Interviewer: The target is a carrier domain-containing protein from Streptomycetaceae, and the binder is a nanobody, numbered sequentially along its chain.

Target sequence: MPVTAYPGLVAFIADKAEIPIEEVDPERTLEDLSLDSLTLIEIALYIQRAYGIEVPEGDLVLGQKLSEWAAYLDERSGR

Starting nanobody: QVQLVESGGGLVQAGGSLRLSCAASGFTVSTSDMHWYRQAPGKEREWVAAIFGRRGSTHYADSVKGRFTISRDNAKNTVYLQMNSLKPEDTAVYYCNVDVELSFLSYENYWGQGTQVTVSS

Predicted starting complex, target first:
Amino acid sequence: MPVTAYPGLVAFIADKAEIPIEEVDPERTLEDLSLDSLTLIEIALYIQRAYGIEVPEGDLVLGQKLSEWAAYLDERSGR
Amino acid sequence: QVQLVESGGGLVQAGGSLRLSCAASGFTVSTSDMHWYRQAPGKEREWVAAIFGRRGSTHYADSVKGRFTISRDNAKNTVYLQMNSLKPEDTAVYYCNVDVELSFLSYENYWGQGTQVTVSS
């Protein structure tokens, strides 16, 4: 359930934030990483491609912790 | 159209090295997000490494960091995975994967057929 269960996603976020992958903290938000609404959309699209999980607009937002993103994915991956 | 062809797999003793190649056609490697994944028998597919097209930045799974290096040769439209200090737990089929941006915020994802890597103890 932590973000580290999705290492490809964590790497994608790290790349967008221009920080080492180790610095992607599950208690932080996309806002905390200075990422914006465009990047949120890019991440949602990556999730669809990488994990086959549809992320409708509004289901995930900039102010959510990355651990909440992981929980969202766990629920929809049939875990 | 889009094709990814992996090669370079084989049987190697623990501590050895292999270099995998992913020859790409139908898109430009230098502007695409390229990934390596692997899948061992009876296990879920595992992300290994990525090289991101925007900056050419690289990232690795903890299990391979310091031992594997992803790189690309844009002139040959090919991505590589240099695998050093190989361990039996690296035994898997290795897959190349690409995210191709077709237009603004429109992506397609493609997989190669895989190449077997077997590391004997």

Designer: All structures and binding effects here are computed predictions, not measurements made in a laboratory.

Interviewer: What do the swaps S103G and N109S do in the nanobody's CDR3 loop?

Designer: The design scores above the starting nanobody and becomes the parent, the best so far, on which new swaps are made. Position 103 has no lasting contact with the target before or after. N109 rests against the target's R49, which the smaller serine only grazes. The contacts don't explain the gain, and neither swap can be credited alone.

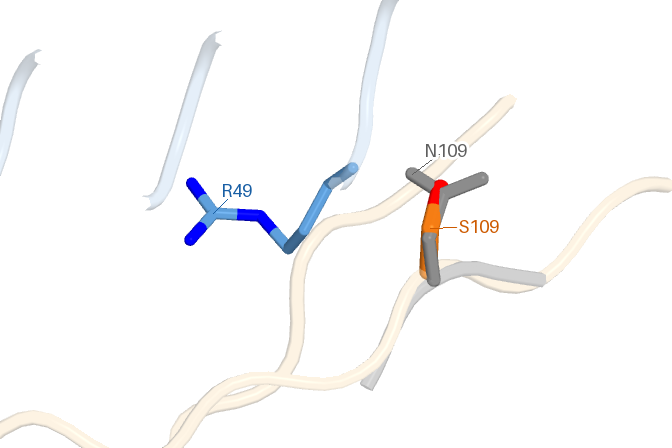
N109S beside the target's R49, with the old side chain in gray, the new one in orange and target residues in blue. Dashes in these pictures mark polar contacts in a single prediction; the discussion ignores those that don't recur across predictions.

Interviewer: How about S57D in CDR2, with E108D in CDR3?

Designer: By the model, this design is far less likely to bind. In the parent, S57 hydrogen-bonds to the target's D15 and E108 brushes its R49, but the variant cannot be placed reliably. An aspartate facing D15 may be repelled, though E108D could contribute too.

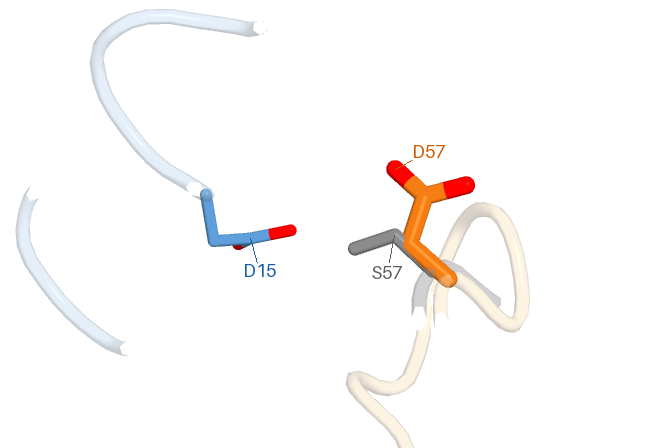
S57D near the target's D15.

Interviewer: And S57K with H59W, both in CDR2?

Designer: That design outperforms the parent in silico, so both swaps carry forward. H59 touches the target's A11 and I21. Tryptophan keeps those, extends to A14 and D15, and hydrogen-bonds to D15. K57 only skims D15, giving up serine's hydrogen bond, and the nanobody's R54 loses its hydrogen bond to the D15 backbone and its salt bridge with the target's E18. The broad tryptophan ring plausibly outweighs those losses, although the swaps arrive together.

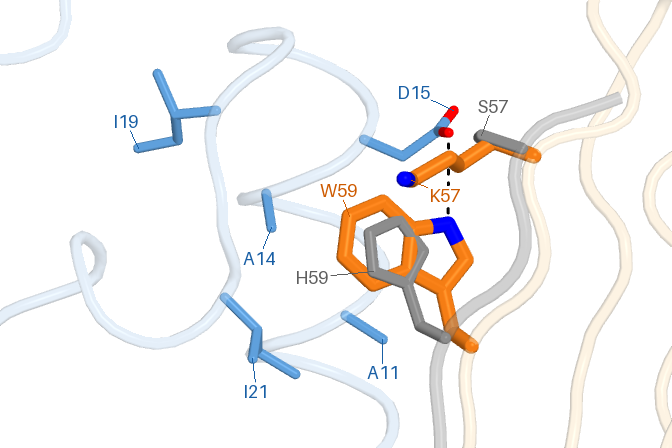
H59W and S57K with the target's A11, A14, D15, I19 and I21.

Interviewer: What happens with S109G?

Designer: It scores below the parent. Serine and glycine both make only glancing contact with the target's R49, so the contacts offer no explanation. Glycine may leave this end of CDR3 too flexible.

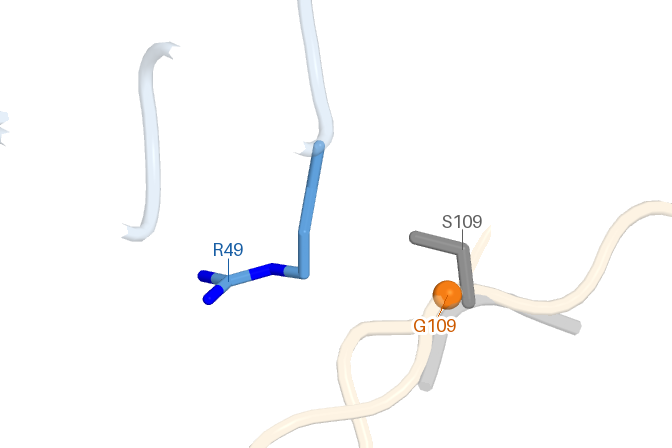
S109G beside the target's R49.

Interviewer: What about M34S, in CDR1?

Designer: This design is more likely to bind, by the model, and takes over as parent. Neither methionine nor serine makes a stable contact with the target, but the nanobody's neighboring H35 now rests against the target's Y46. The effect looks indirect: a smaller side chain may let the surrounding structure settle differently.

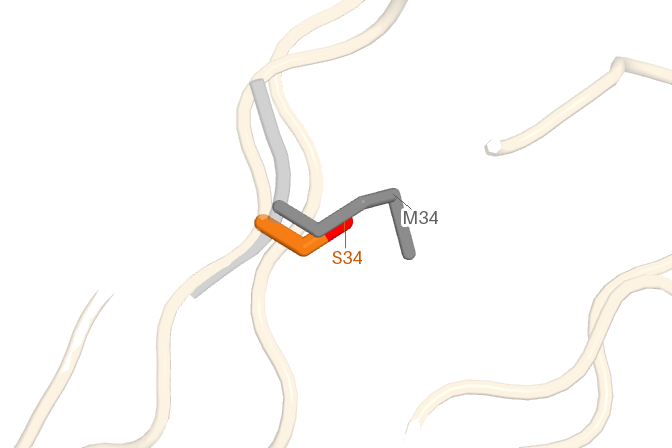
M34S, with no target residue close enough to be drawn.

Interviewer: How does W59I fare?

Designer: It underperforms in silico by a wide margin. The model no longer settles on a binding arrangement. Isoleucine is hydrophobic, but it lacks both the flat ring that spans the target's A11, A14, D15 and I21 and a donor for the hydrogen bond to D15. Hydrophobicity alone seems insufficient here.

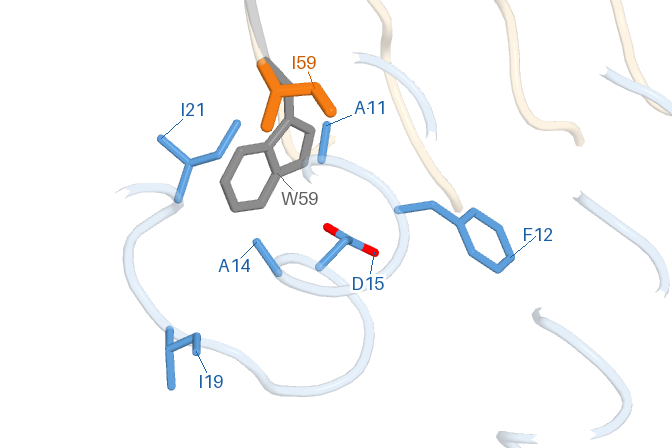
W59I laid onto the parent's pose, near the target's A11, F12, A14, D15, I19 and I21.

Interviewer: And W59H together with L105F in CDR3?

Designer: The pair scores far below the parent. Histidine still touches the target's A11 and hydrogen-bonds to D15, but loses A14 and I21. F105 keeps leucine's contacts with the target's L38, I41 and L45 and adds E42. The smaller ring at 59 may cover too little, or the larger side chain at 105 may fit poorly despite touching more.

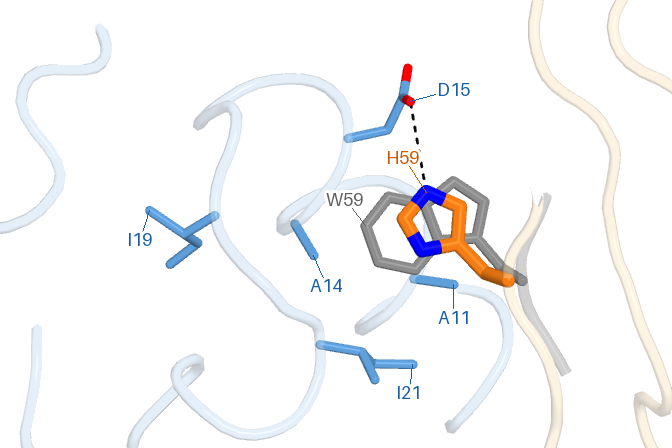
W59H with the target's A11, A14, D15, I19 and I21.

Interviewer: What do R55G in CDR2 and D99G in CDR3 give?

Designer: A design that is much less likely to bind, by the model. In the parent, R55 forms a salt bridge with the target's E18, and D99 forms another with its R49. Glycine can make neither, and no dependable complex emerges. Lost charge pairing and looser loops are both plausible causes.

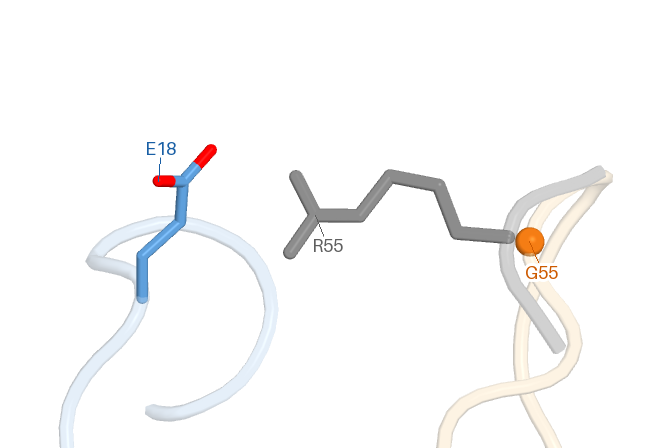
R55G beside the target's E18.

Interviewer: How does the model treat F52L in CDR2, with S109T?

Designer: The design falls far below the parent in score, and its position on the target becomes uncertain. F52 lies against the target's A11, F12 and D15, while S109 hardly reaches R49. That makes losing the aromatic ring the likelier cause, though threonine's effect is not separated out.

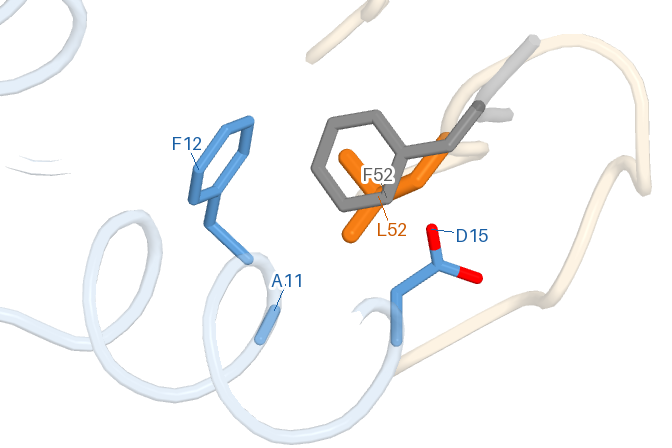
F52L with the target's A11, F12 and D15.

Interviewer: What about R55L with K57Y?

Designer: It underperforms heavily in silico, with no trustworthy placement. Leucine cannot keep R55's salt bridge to the target's E18, and tyrosine replaces a lysine at the edge of D15. Both swaps take positive charge away from an acidic patch, which may be why.

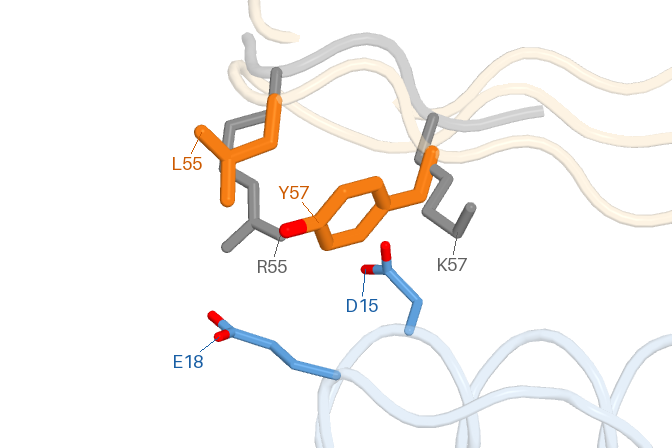
K57Y and R55L near the target's D15 and E18.

Interviewer: And F52M with W59K?

Designer: By the model, binding is far less likely, and the complex is left unresolved. Both parent rings cover the target's helix around A11 and D15. Lysine could in principle pair with D15, but these flexible chains probably cannot reproduce the rings' broad, firm surfaces.

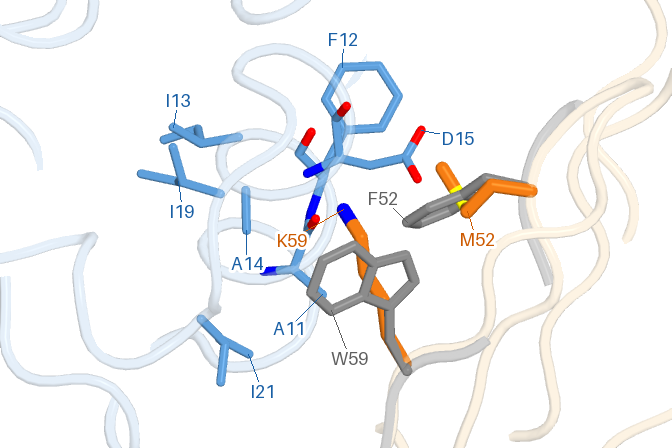
W59K and F52M laid onto the parent's pose, near target residues including A11, F12, A14, D15 and I21.

Interviewer: What comes of pairing F52L with R55V?

Designer: That design scores well below the parent, and the model cannot place it with confidence. It gives up the ring against the target's A11, F12 and D15 along with the salt bridge to E18. Either loss could matter, since these shorter aliphatic side chains supply neither ring nor charge.

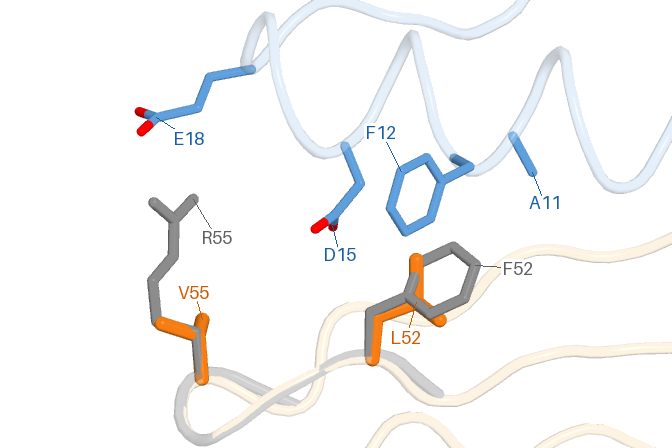
F52L and R55V laid onto the parent's pose, with the target's A11, F12, D15 and E18.

Interviewer: How about F52H, with F104L in CDR3?

Designer: In silico it underperforms badly, again without a settled complex. Histidine keeps a ring at 52, but a smaller, more polar one that may suit the target's A11 and F12 poorly. Leucine also replaces the phenylalanine resting on the target's L38, so the blame can't be assigned to one swap.

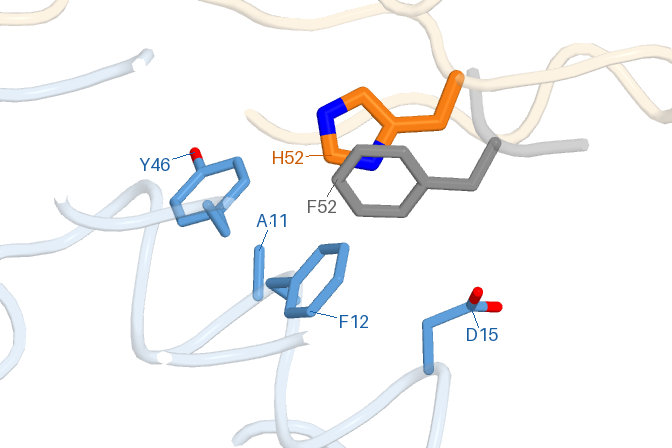
F52H with the target's A11, F12, D15 and Y46.

Interviewer: What do R55E and, in CDR3, Y107V do?

Designer: They score below the parent. E55 has no lasting contact, as one might expect of an acid replacing the partner of the target's E18. Y107 hydrogen-bonds to the target's E42 and lies against L45 and R49, whereas valine keeps only R49. The nanobody still finds a place on the target with the charge at 55 reversed, so that salt bridge may be helpful without being essential.

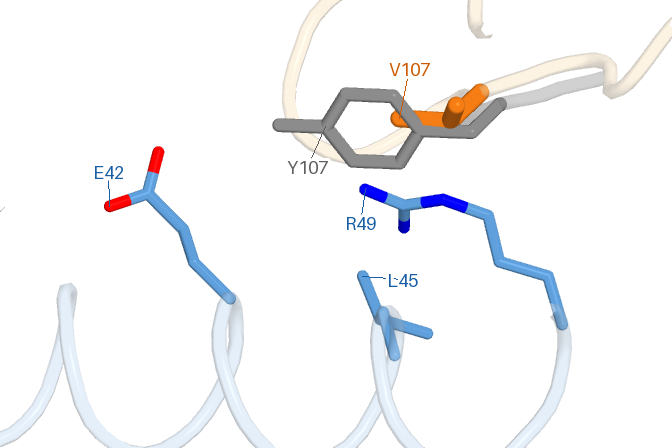
Y107V with the target's E42, L45 and R49.

Interviewer: And K57Y by itself?

Designer: The model makes it far less likely to bind, with no reliable arrangement. K57 only skims the target's D15, so its contacts don't explain such a drop. Tyrosine may be too bulky here, or lysine's charge may help at a distance. This swap could by itself account for the earlier result with R55L.

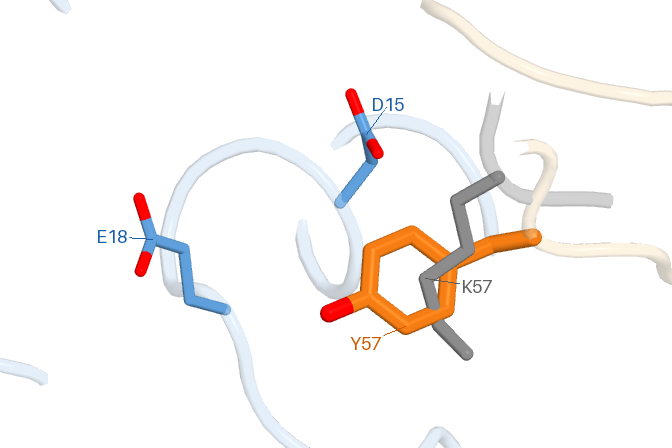
K57Y near the target's D15 and E18.

Interviewer: What is the result for W59A?

Designer: It scores far below the parent. Alanine touches only the target's I21, losing A11, A14 and D15, hydrogen bond included. The nanobody's H35 also loses the target's Y46. This suggests that tryptophan both covers its own patch and helps seat the wider interface.

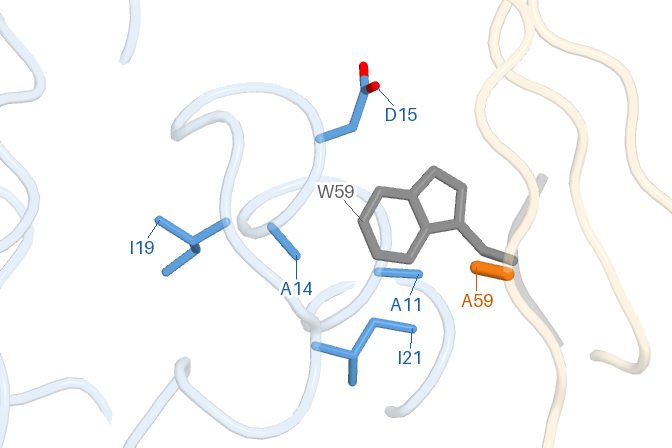
W59A with the target's A11, A14, D15, I19 and I21.

Interviewer: How do D99Y and Y107K fare?

Designer: They underperform sharply in silico, and the binding arrangement is uncertain. D99Y removes the salt bridge with the target's R49, while Y107K removes the ring lying along L45 and R49. Lysine might pair with the target's E42, but it also brings positive charge toward R49 just as that residue loses its acidic partner.

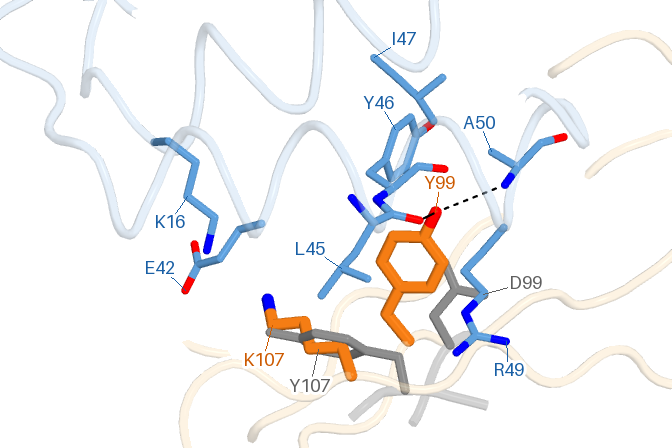
Y107K and D99Y near target residues including E42, L45, Y46 and R49.

Interviewer: Which design is best overall?

Designer: The one carrying M34S, S57K, H59W, S103G and N109S. It scores far above the start, and its predicted interface is confident.

Its sequence: QVQLVESGGGLVQAGGSLRLSCAASGFTVSTSDSHWYRQAPGKEREWVAAIFGRRGKTWYADSVKGRFTISRDNAKNTVYLQMNSLKPEDTAVYYCNVDVELGFLSYESYWGQGTQVTVSS

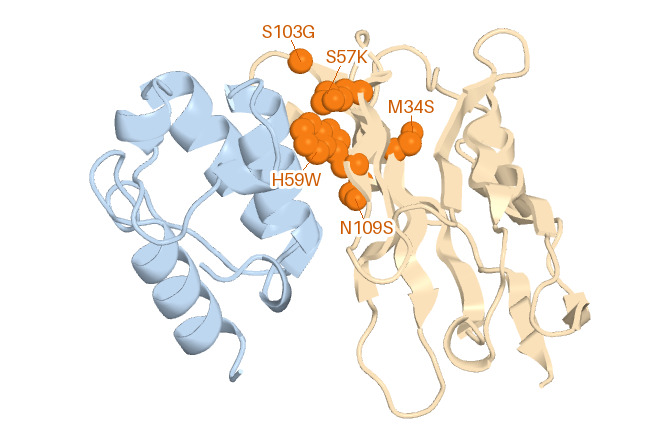
The whole final complex, with the target in pale blue, the nanobody in pale orange and side chains that differ from the start as orange spheres.

Interviewer: What does this target want from a binder?

Designer: The predictions favor broad aromatic side chains against the target's helix around A11 and D15. The clearest case is the nanobody's W59, which combines surface coverage with a hydrogen bond. F52 and the framework's W47 lie along the same helix, though F52 is only changed in pairs and W47 never is.

Along the target's helix from L38 to R49, the favored design has hydrophobic F104 and L105, Y107 offering a ring and a hydrogen bond to E42, and H35 against Y46. Its charges complement the target's, with R55 facing E18 and D99 facing R49, although the evidence for these also comes from paired swaps. At the margins, the predictions prefer serine to methionine at 34 and to glycine at 109.

They argue against shrinking W59 or putting tyrosine at 57 and, less certainly, against replacing F52, removing the salt bridges or placing acidic side chains opposite the target's D15 and E18.